# Designing a minibinder for hypoxanthine-guanine phosphoribosyltransferase

The target is hypoxanthine-guanine phosphoribosyltransferase from Betaproteobacteria.

Target sequence: MDTIQTLINKSSVLYSEIEIKNAIQDIASQANQTIDASEIYVLCVMNGALIFAGQLLPQLEKNIQYSYIHATRYDNSIIGGSIHWLVKPPKDIEGKTVLILDDILDEGITLNEIVSTCRTMNAKEIYTAVLFDKEITKEKSYSPNFIGLRVPDQFVFGYGLDCKGLGRNLPHLYALK

Starting binder: SRAERERAALAEGLRLMKQYPDNSPEYDEGFDGALKARAKRRANGVSDDQINAETREIVRRLN

A model of the two together, with the target as the first chain:
């Protein structure tokens, strides 16, 4: 039943591809102006930030190294910074100016832990960019340096965000009705 | 003190990470230990700024 077309039919376009590309262009402009370093190490938070990174990286006016990271939250009773690293940040970030790219900021718990990990690995300076910032009533645990588009507190998919593994490749951001 | 033990655990984790390749079991042990030590410092009310300063000082001494 939940084919991607069925899901689209239950949804409206929240942001078009052009609106998202314009937001990414604005993030690139802000990063180029704000980040002093001429060389940066970019970390793409997988899987959701893949498309965002692909559009952003060619617009950065810096010498770029990049890699990806992949972390999930534990659902068990472990408390205090409980994330599971599927792909750790590489040792090479030591001493580097790091830019972390994430698809959407919800409460900010996972992104905060990613930043903390990069600090533990002695990154010199850490910047974060999120393509989408979800408007929630709860106070967020992390505030990114660069934000693309605000998103209402609804289920969204497309442009890197999935529903049950599908829809990441859709060129628009959809909100489920 | 608890703080001294936690900082010592952080330093040991960072030492392993410096000494071993990042594809080695010793590096993974150091990585996990350092994260655990930082989490304990945070759980005991130490600010991120102070924990980051401790980390920088330990790394400086390891060089």
């Amino acid at each position: 039943m939940d084919t991607i077309q069925t899901l689209i039919n239950k949804s409206s376009v929240l942001y078009s591809e052009i609106e998202i590309k314009n937001a990414i262009q604005d993030i690139a402009s802000q990063a180029n102006q704000t980040i002093d370093a001429s060389e940066i190490y970019v970390l793409c938070v997988m899987n959701g930030a893949l498309i965002f990174a692909g559009q952003l990286l060619p617009q950065l006016e810096k010498n770029i190294q990049y890699s990806y990271i992949h972390a999930t939250r534990y659902d068990n009773s472990i408390i205090g910074g409980s994330i599971h690293w599927l792909v750790k940040p590489p040792k090479d970030i030591e001493g580097k100016t790091v830019l972390i790219l994430d698809d959407i900021l919800d409460e900010g718990i996972t992104l905060n832990e990613i930043v903390s990990t990069c600090r533990t690995m002695n990154a010199k300076e850490i910047y974060t960019a999120v393509l989408f910032d979800k408007e929630i009533t709860k106070e967020k645990s992390y505030s990114p340096n660069f934000i693309g588009l605000r998103v209402p507190d609804q289920f969204v998919f497309g442009y890197g965000l999935d529903c049950k593994g599908l829809g990441r490749n859709l060129p628009h951001l959809y909100a489920l009705k | 003190s608890r703080a001294e033990r936690e900082r010592a655990a952080l330093a040991e984790g960072l030492r392993l990470m410096k000494q071993y390749p990042d594809n080695s079991p010793e590096y993974d042990e150091g990585f996990d230990g350092a994260l655990k030590a930082r989490a304990k410092r945070r759980a005991n009310g130490v600010s991120d700024d102070q924990i980051n300063a401790e980390t920088r000082e330990i790394v400086r001494r390891l060089n």

Every structure and outcome here comes from a computer prediction, and none has been measured in an experiment.

## Helix 2 and its neighbors

Problem 1. The binder changes from F to N at position 31, in helix 2. F31 rests against target W85, K88, P89 and T117. Does this impair predicted binding?

Solution. Yes, binding is predicted to suffer, and the variant cannot be placed reliably on the target. Small, polar asparagine probably cannot replace the broad nonpolar surface of the ring. The starting design stays.

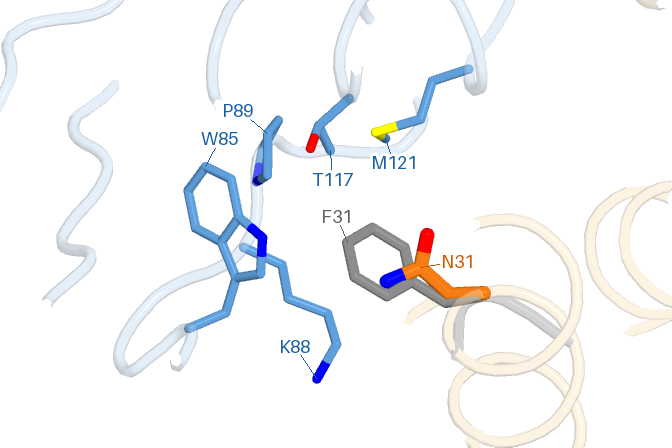
F to N at position 31, overlaid on the earlier pose, with the old side chain gray, the new one orange, and target W85, K88, P89, T117 and M121 blue. The close-ups each come from a single predicted structure, whose polar contacts are dashed; the description keeps to bonds found in a majority of the models.

Problem 2. The change is D to E at position 22, in the binder loop before helix 2. D22 lies against target K91 and hydrogen bonds to its backbone. Would predicted binding get stronger?

Solution. No, it is expected to stay about the same. The longer E22 keeps these contacts, but the binder shifts: its Y20 loses a backbone hydrogen bond to target K91, and its R38 stops pressing on target T120. The change is not kept.

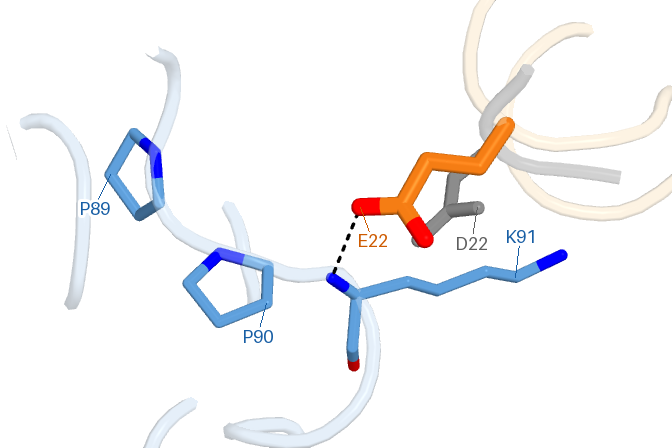
D to E at position 22, beside target P89, P90 and K91.

Problem 3. This round changes T to I at position 55, in helix 3, where the threonine touches target T120. Is the variant a weaker or stronger partner?

Solution. Much stronger, the prediction says. I55 still touches target T120 and also reaches N122, although binder R38 no longer leans on T120. Replacing a hydroxyl with a larger hydrocarbon branch probably gives a snugger fit. This becomes the best design so far.

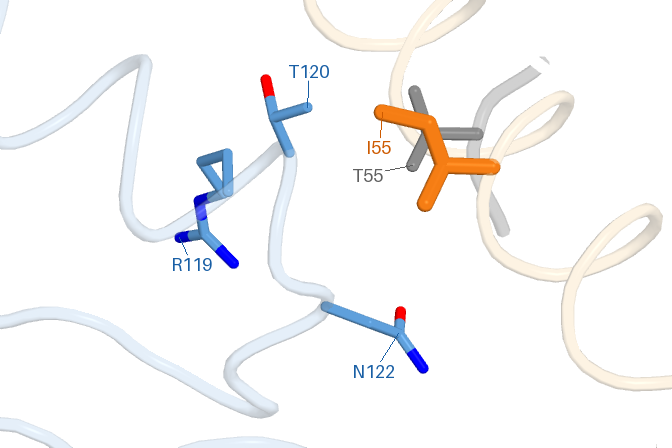
T to I at position 55, with target R119, T120 and N122.

## Around target K88 and K91

Problem 4. With I55 in place, the change is D to L at position 28, in helix 2. D28 forms a salt bridge with target K88. Is there cause for concern?

Solution. Yes, binding is predicted to worsen greatly. L28 still touches target K88, but leucine cannot pair with a positive charge, which likely explains the loss. D28 stays.

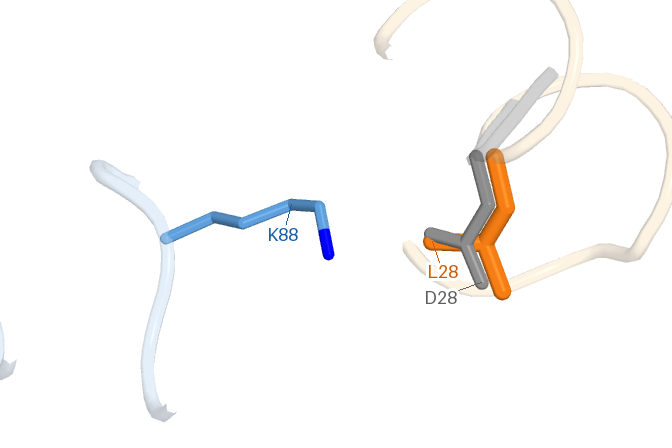
D to L at position 28, beside target K88.

Problem 5. The binder changes from K to N at position 18, in helix 1. K18 makes a backbone hydrogen bond to target K91. Does this help or hurt?

Solution. It hurts predicted binding badly, leaving no dependable placement, so K18 stays. The contacts alone do not explain this, since asparagine has the same backbone atoms. Its lower tendency to form a helix may move them out of position.

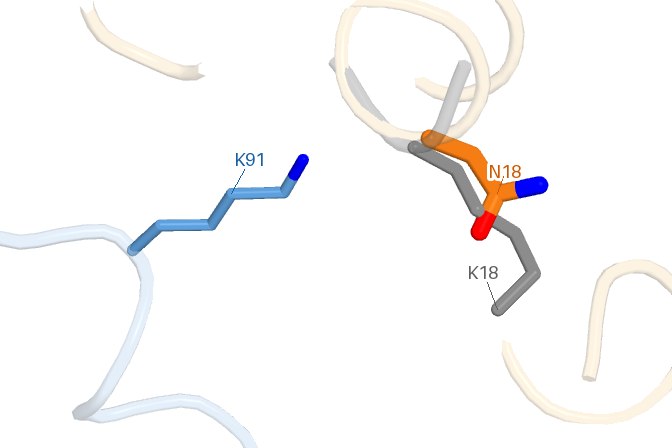
K to N at position 18, overlaid on the earlier pose near target K91.

## Across the three helices

Problem 6. This round combines M to I at position 17, F to V at position 31, L to Q at position 35 and R to Y at position 56. In helix 1, M17 makes a backbone hydrogen bond to target K91. In helix 2, F31 covers target W85, K88, P89 and T117, and L35 meets target T117 and T120. In helix 3, R56 grazes target N122. Does the combination impair binding?

Solution. Yes, predicted binding is severely impaired, and no convincing complex forms. Losing the ring at 31 and making 35 polar could both weaken nonpolar packing, but no single change can be blamed. All are dropped.

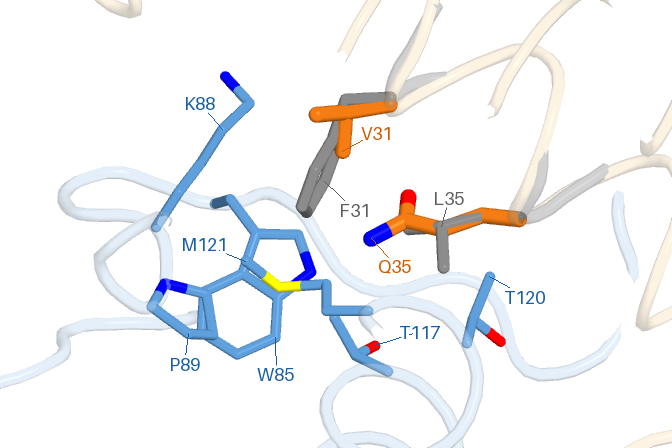
F to V at position 31 and L to Q at position 35, overlaid on the earlier pose with target W85, K88, P89, T117, T120 and M121.

Problem 7. The changes are Y to F at position 27, F to Y at position 31, R to L at position 56 and V to F at position 59. In helix 2, Y27 lies along target K91 and F31 covers the patch around target W85. In helix 3, R56 brushes target N122 and V59 sits against it. Would binding get stronger?

Solution. No, it is expected to weaken sharply, with the binder's placement uncertain. A hydroxyl at 31 or extra bulk at 59 might fit poorly, though the effects cannot be separated. None is kept.

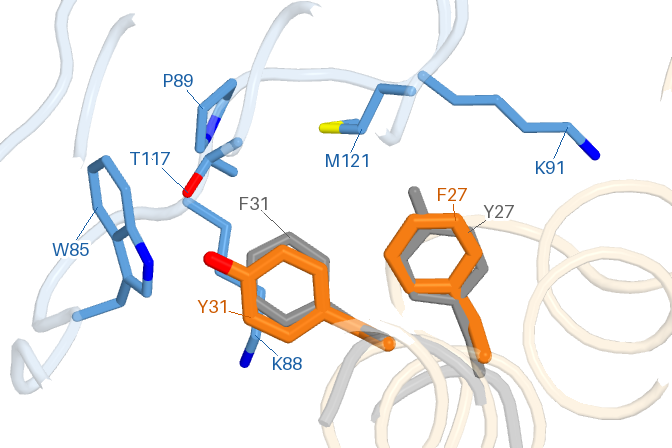
F to Y at position 31 and Y to F at position 27, with target W85, K88, P89, K91, T117 and M121.

## The target's helix and loop

Problem 8. The change is R to F at position 38, in helix 2. R38 hydrogen bonds to S116 in a target helix. Is this variant a weaker or stronger partner?

Solution. Far weaker, as modelled, and without a trustworthy bound arrangement. A phenyl ring cannot replace arginine's hydrogen bond to the serine, which is a plausible cause. R38 stays.

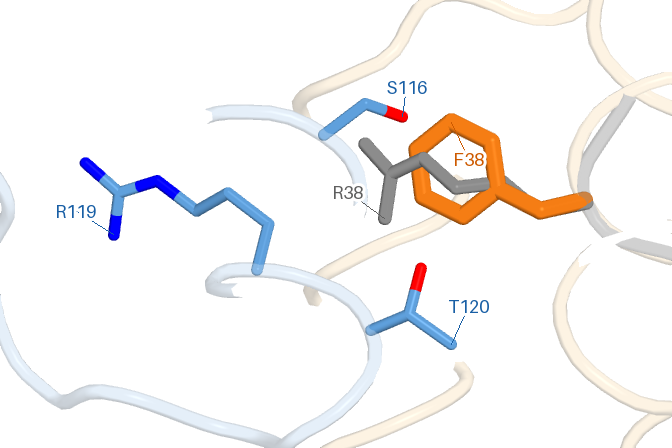
R to F at position 38, overlaid on the earlier pose with target S116, R119 and T120.

Problem 9. The binder loop changes from D to P at position 22. In the best design so far, D22 rests against target K91. Should this worry us?

Solution. Yes, predicted binding falls steeply, and the binder finds no reliable seat. Proline removes a negative charge near the target lysine and restricts the loop's backbone, and either could be responsible. D22 stays.

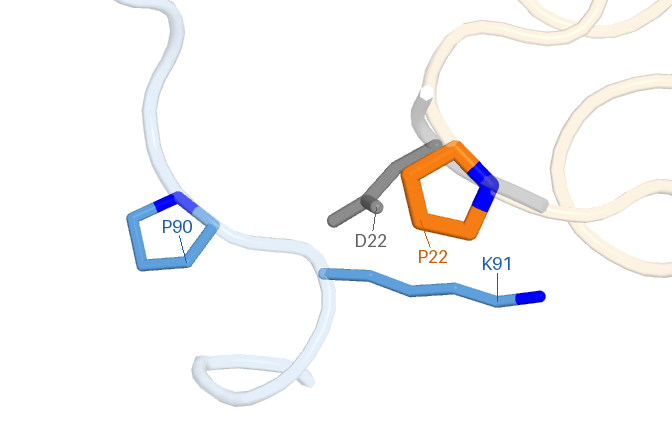
D to P at position 22, beside target P90 and K91.

Problem 10. This round combines D to E at position 22, F to W at position 31, R to D at position 42 and Q to R at position 50. D22 touches target K91, and F31 touches target W85, K88, P89 and T117. R42, in helix 2, skims target N112, E113 and S116, while Q50, in helix 3, has no lasting contact. Does the combination impair binding?

Solution. No, it improves predicted binding. W31 keeps the old ring's contacts and adds target M121. E22 lies against target P90 and K91 and hydrogen bonds to the K91 backbone. Binder D42 and R50 make no persistent contact. The larger ring may fill its patch better, and E22 alone made little difference earlier, but nothing here isolates the cause. All four changes join I55 in the best design so far.

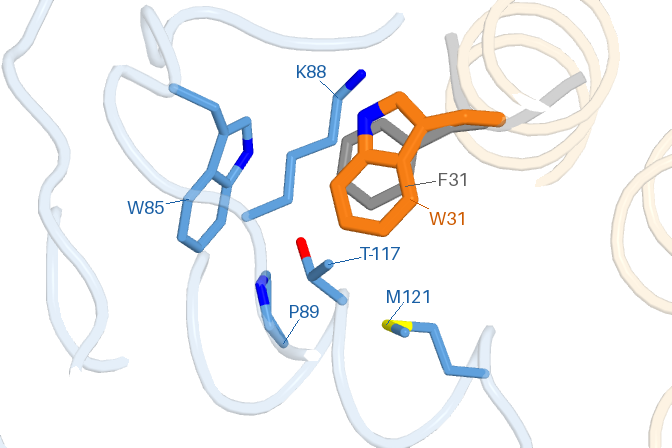
F to W at position 31, with target W85, K88, P89, T117 and M121.

Problem 11. The changes are E to N at position 22, Y to A at position 27, A to L at position 43 and R to Y at position 56. E22 contacts target P90 and K91, and Y27 also flanks that lysine. A43, in helix 2, has no regular target partner, and R56 grazes target N122. Would binding get stronger?

Solution. No, it is predicted to become much weaker, with no well-defined complex. Removing both the acid and the ring around target K91 is a plausible cause, although the other changes may contribute. The set is discarded.

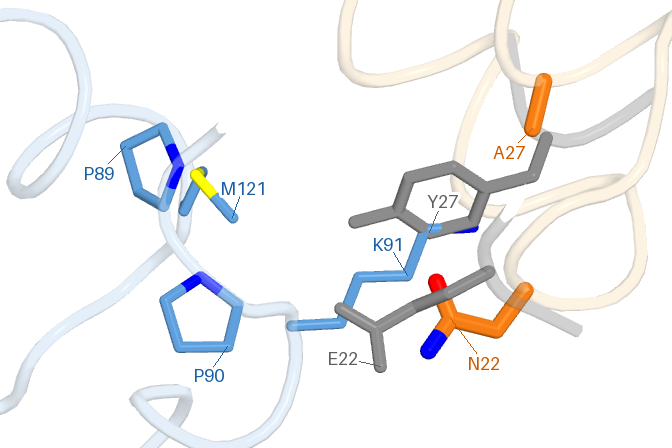
E to N at position 22 and Y to A at position 27, with target P89, P90, K91 and M121.

Problem 12. The change is R to K at position 38. R38 now hydrogen bonds to target S116 and T120. Is the variant a weaker or stronger partner?

Solution. Much weaker, by prediction. K38 keeps the bond to target S116 but merely rests against T120. Arginine's broad, branched tip probably bridges these residues in a way that neither lysine nor phenylalanine can, so positive charge alone seems insufficient. R38 stays.

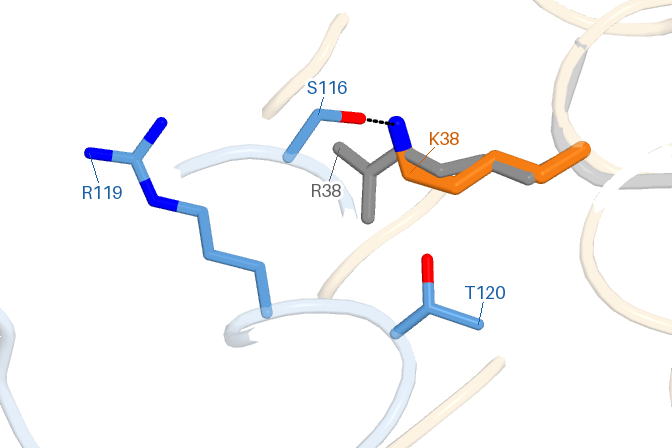
R to K at position 38, with target S116, R119 and T120.

## Outside the contact surface

Problem 13. The binder changes from R to E at position 5, in helix 1. R5 has no consistent contact with the target. Does this help or hurt?

Solution. Neither, as predicted binding is about the same. E5 does not engage the target either, so the reversed charge is probably too remote to matter. R5 stays.

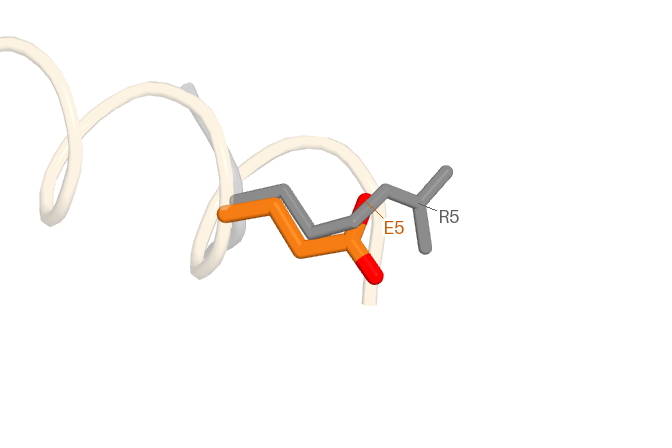
R to E at position 5, with no target residue near enough to draw.

Problem 14. The change is S to D at position 24, in the binder loop. S24 makes no lasting target contact. Is there cause for concern?

Solution. No, the change is expected to enhance binding. D24 also lacks a lasting contact, so the contacts do not explain the gain. It might steady the loop or attract the target's lysines from a distance. D24 joins the best design so far.

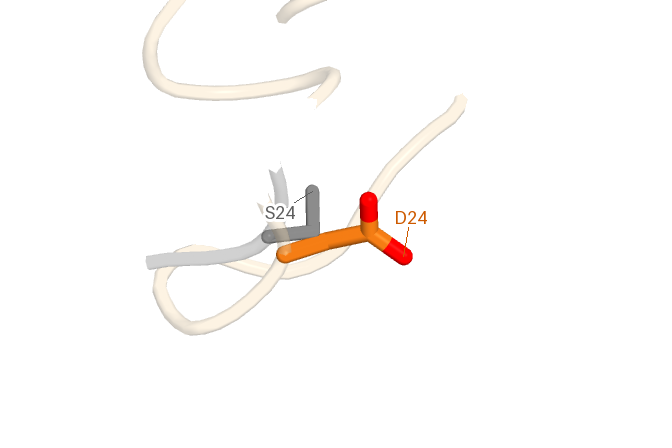
S to D at position 24, with no target residue close enough to show.

## The surface from target W85 to K91

Problem 15. The binder changes from W to L at position 31. W31 now sits against target W85, K88 and T117. Does this impair binding?

Solution. Yes, predicted binding is greatly impaired. L31 touches target K88 and M121 but misses W85 and T117. The binder shifts, and its K18 loses the backbone hydrogen bond to target K91. Being nonpolar is apparently not enough here without the breadth of a ring. W31 stays.

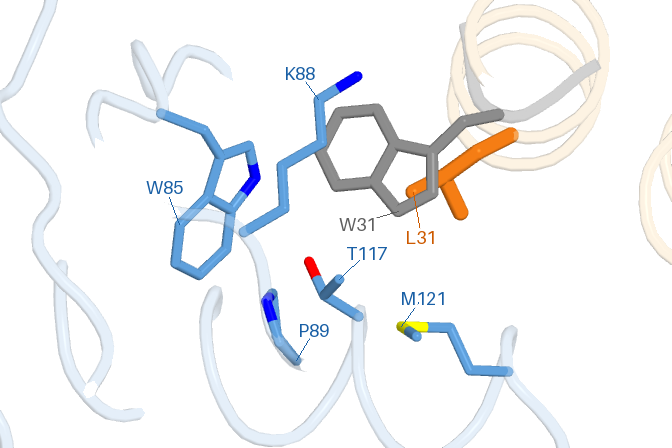
W to L at position 31, with target W85, K88, P89, T117 and M121.

Problem 16. This round combines K to W at position 18, E to Y at position 22, Y to V at position 27 and W to Y at position 31. Binder K18, E22 and Y27 all contact target K91, with E22 also reaching target P90. W31 covers target W85, K88 and T117. Would binding get stronger?

Solution. No, modelled binding weakens greatly, and no reliable placement emerges. Rebuilding the surroundings of target K91 while altering the ring at 31 may disturb both areas, but each change's share is unknown. None is kept.

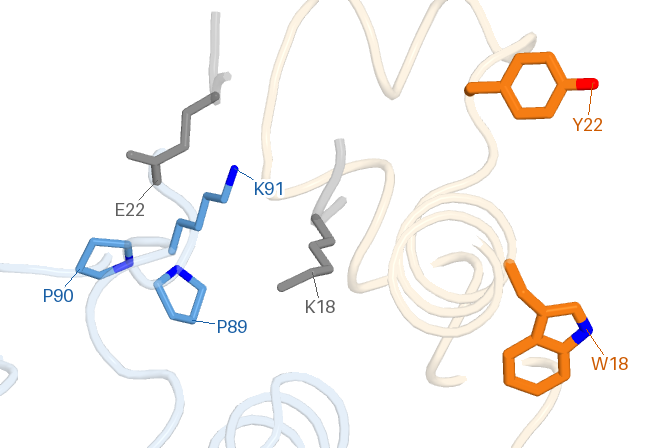
E to Y at position 22 and K to W at position 18, overlaid on the earlier pose with target P89, P90 and K91.

## The whole interface

The best design overall carries I55 from round 3, then E22, W31, D42 and R50 from round 10, and D24 from round 14. It is predicted to bind far better than the starting design, with a confidently modelled interface.

Final binder: SRAERERAALAEGLRLMKQYPENDPEYDEGWDGALKARAKRDANGVSDDRINAEIREIVRRLN

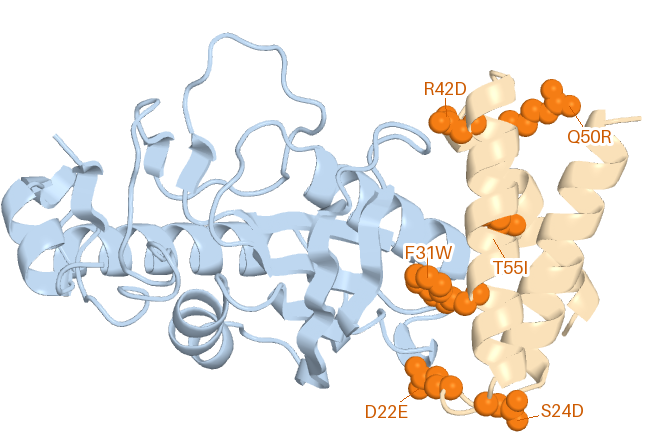
The final complex, with the target pale blue, the binder pale orange, and side chains that differ from the start as orange spheres.

The predictions favor a large aromatic side chain at binder position 31, against target W85, K88 and T117. Tryptophan serves in the best design, while asparagine and leucine each lose ground, and tyrosine appears only in combinations that fare poorly. They also favor an acid at 28 to pair with target K88, arginine at 38 to bridge target S116 and T120, and nonpolar isoleucine at 55 against target T120 and N122. Binder L35, N52 and V59 complete that face, though none is tested alone.

Target K91 is held by backbone hydrogen bonds involving binder M17, K18 and Y20, with E22 and the ring of Y27 alongside. Aspartate at 24 improves predicted binding without a lasting contact. The predictions argue against asparagine at 18, proline at 22, a nonpolar replacement for the acid at 28, and even so mild a substitution as lysine at 38.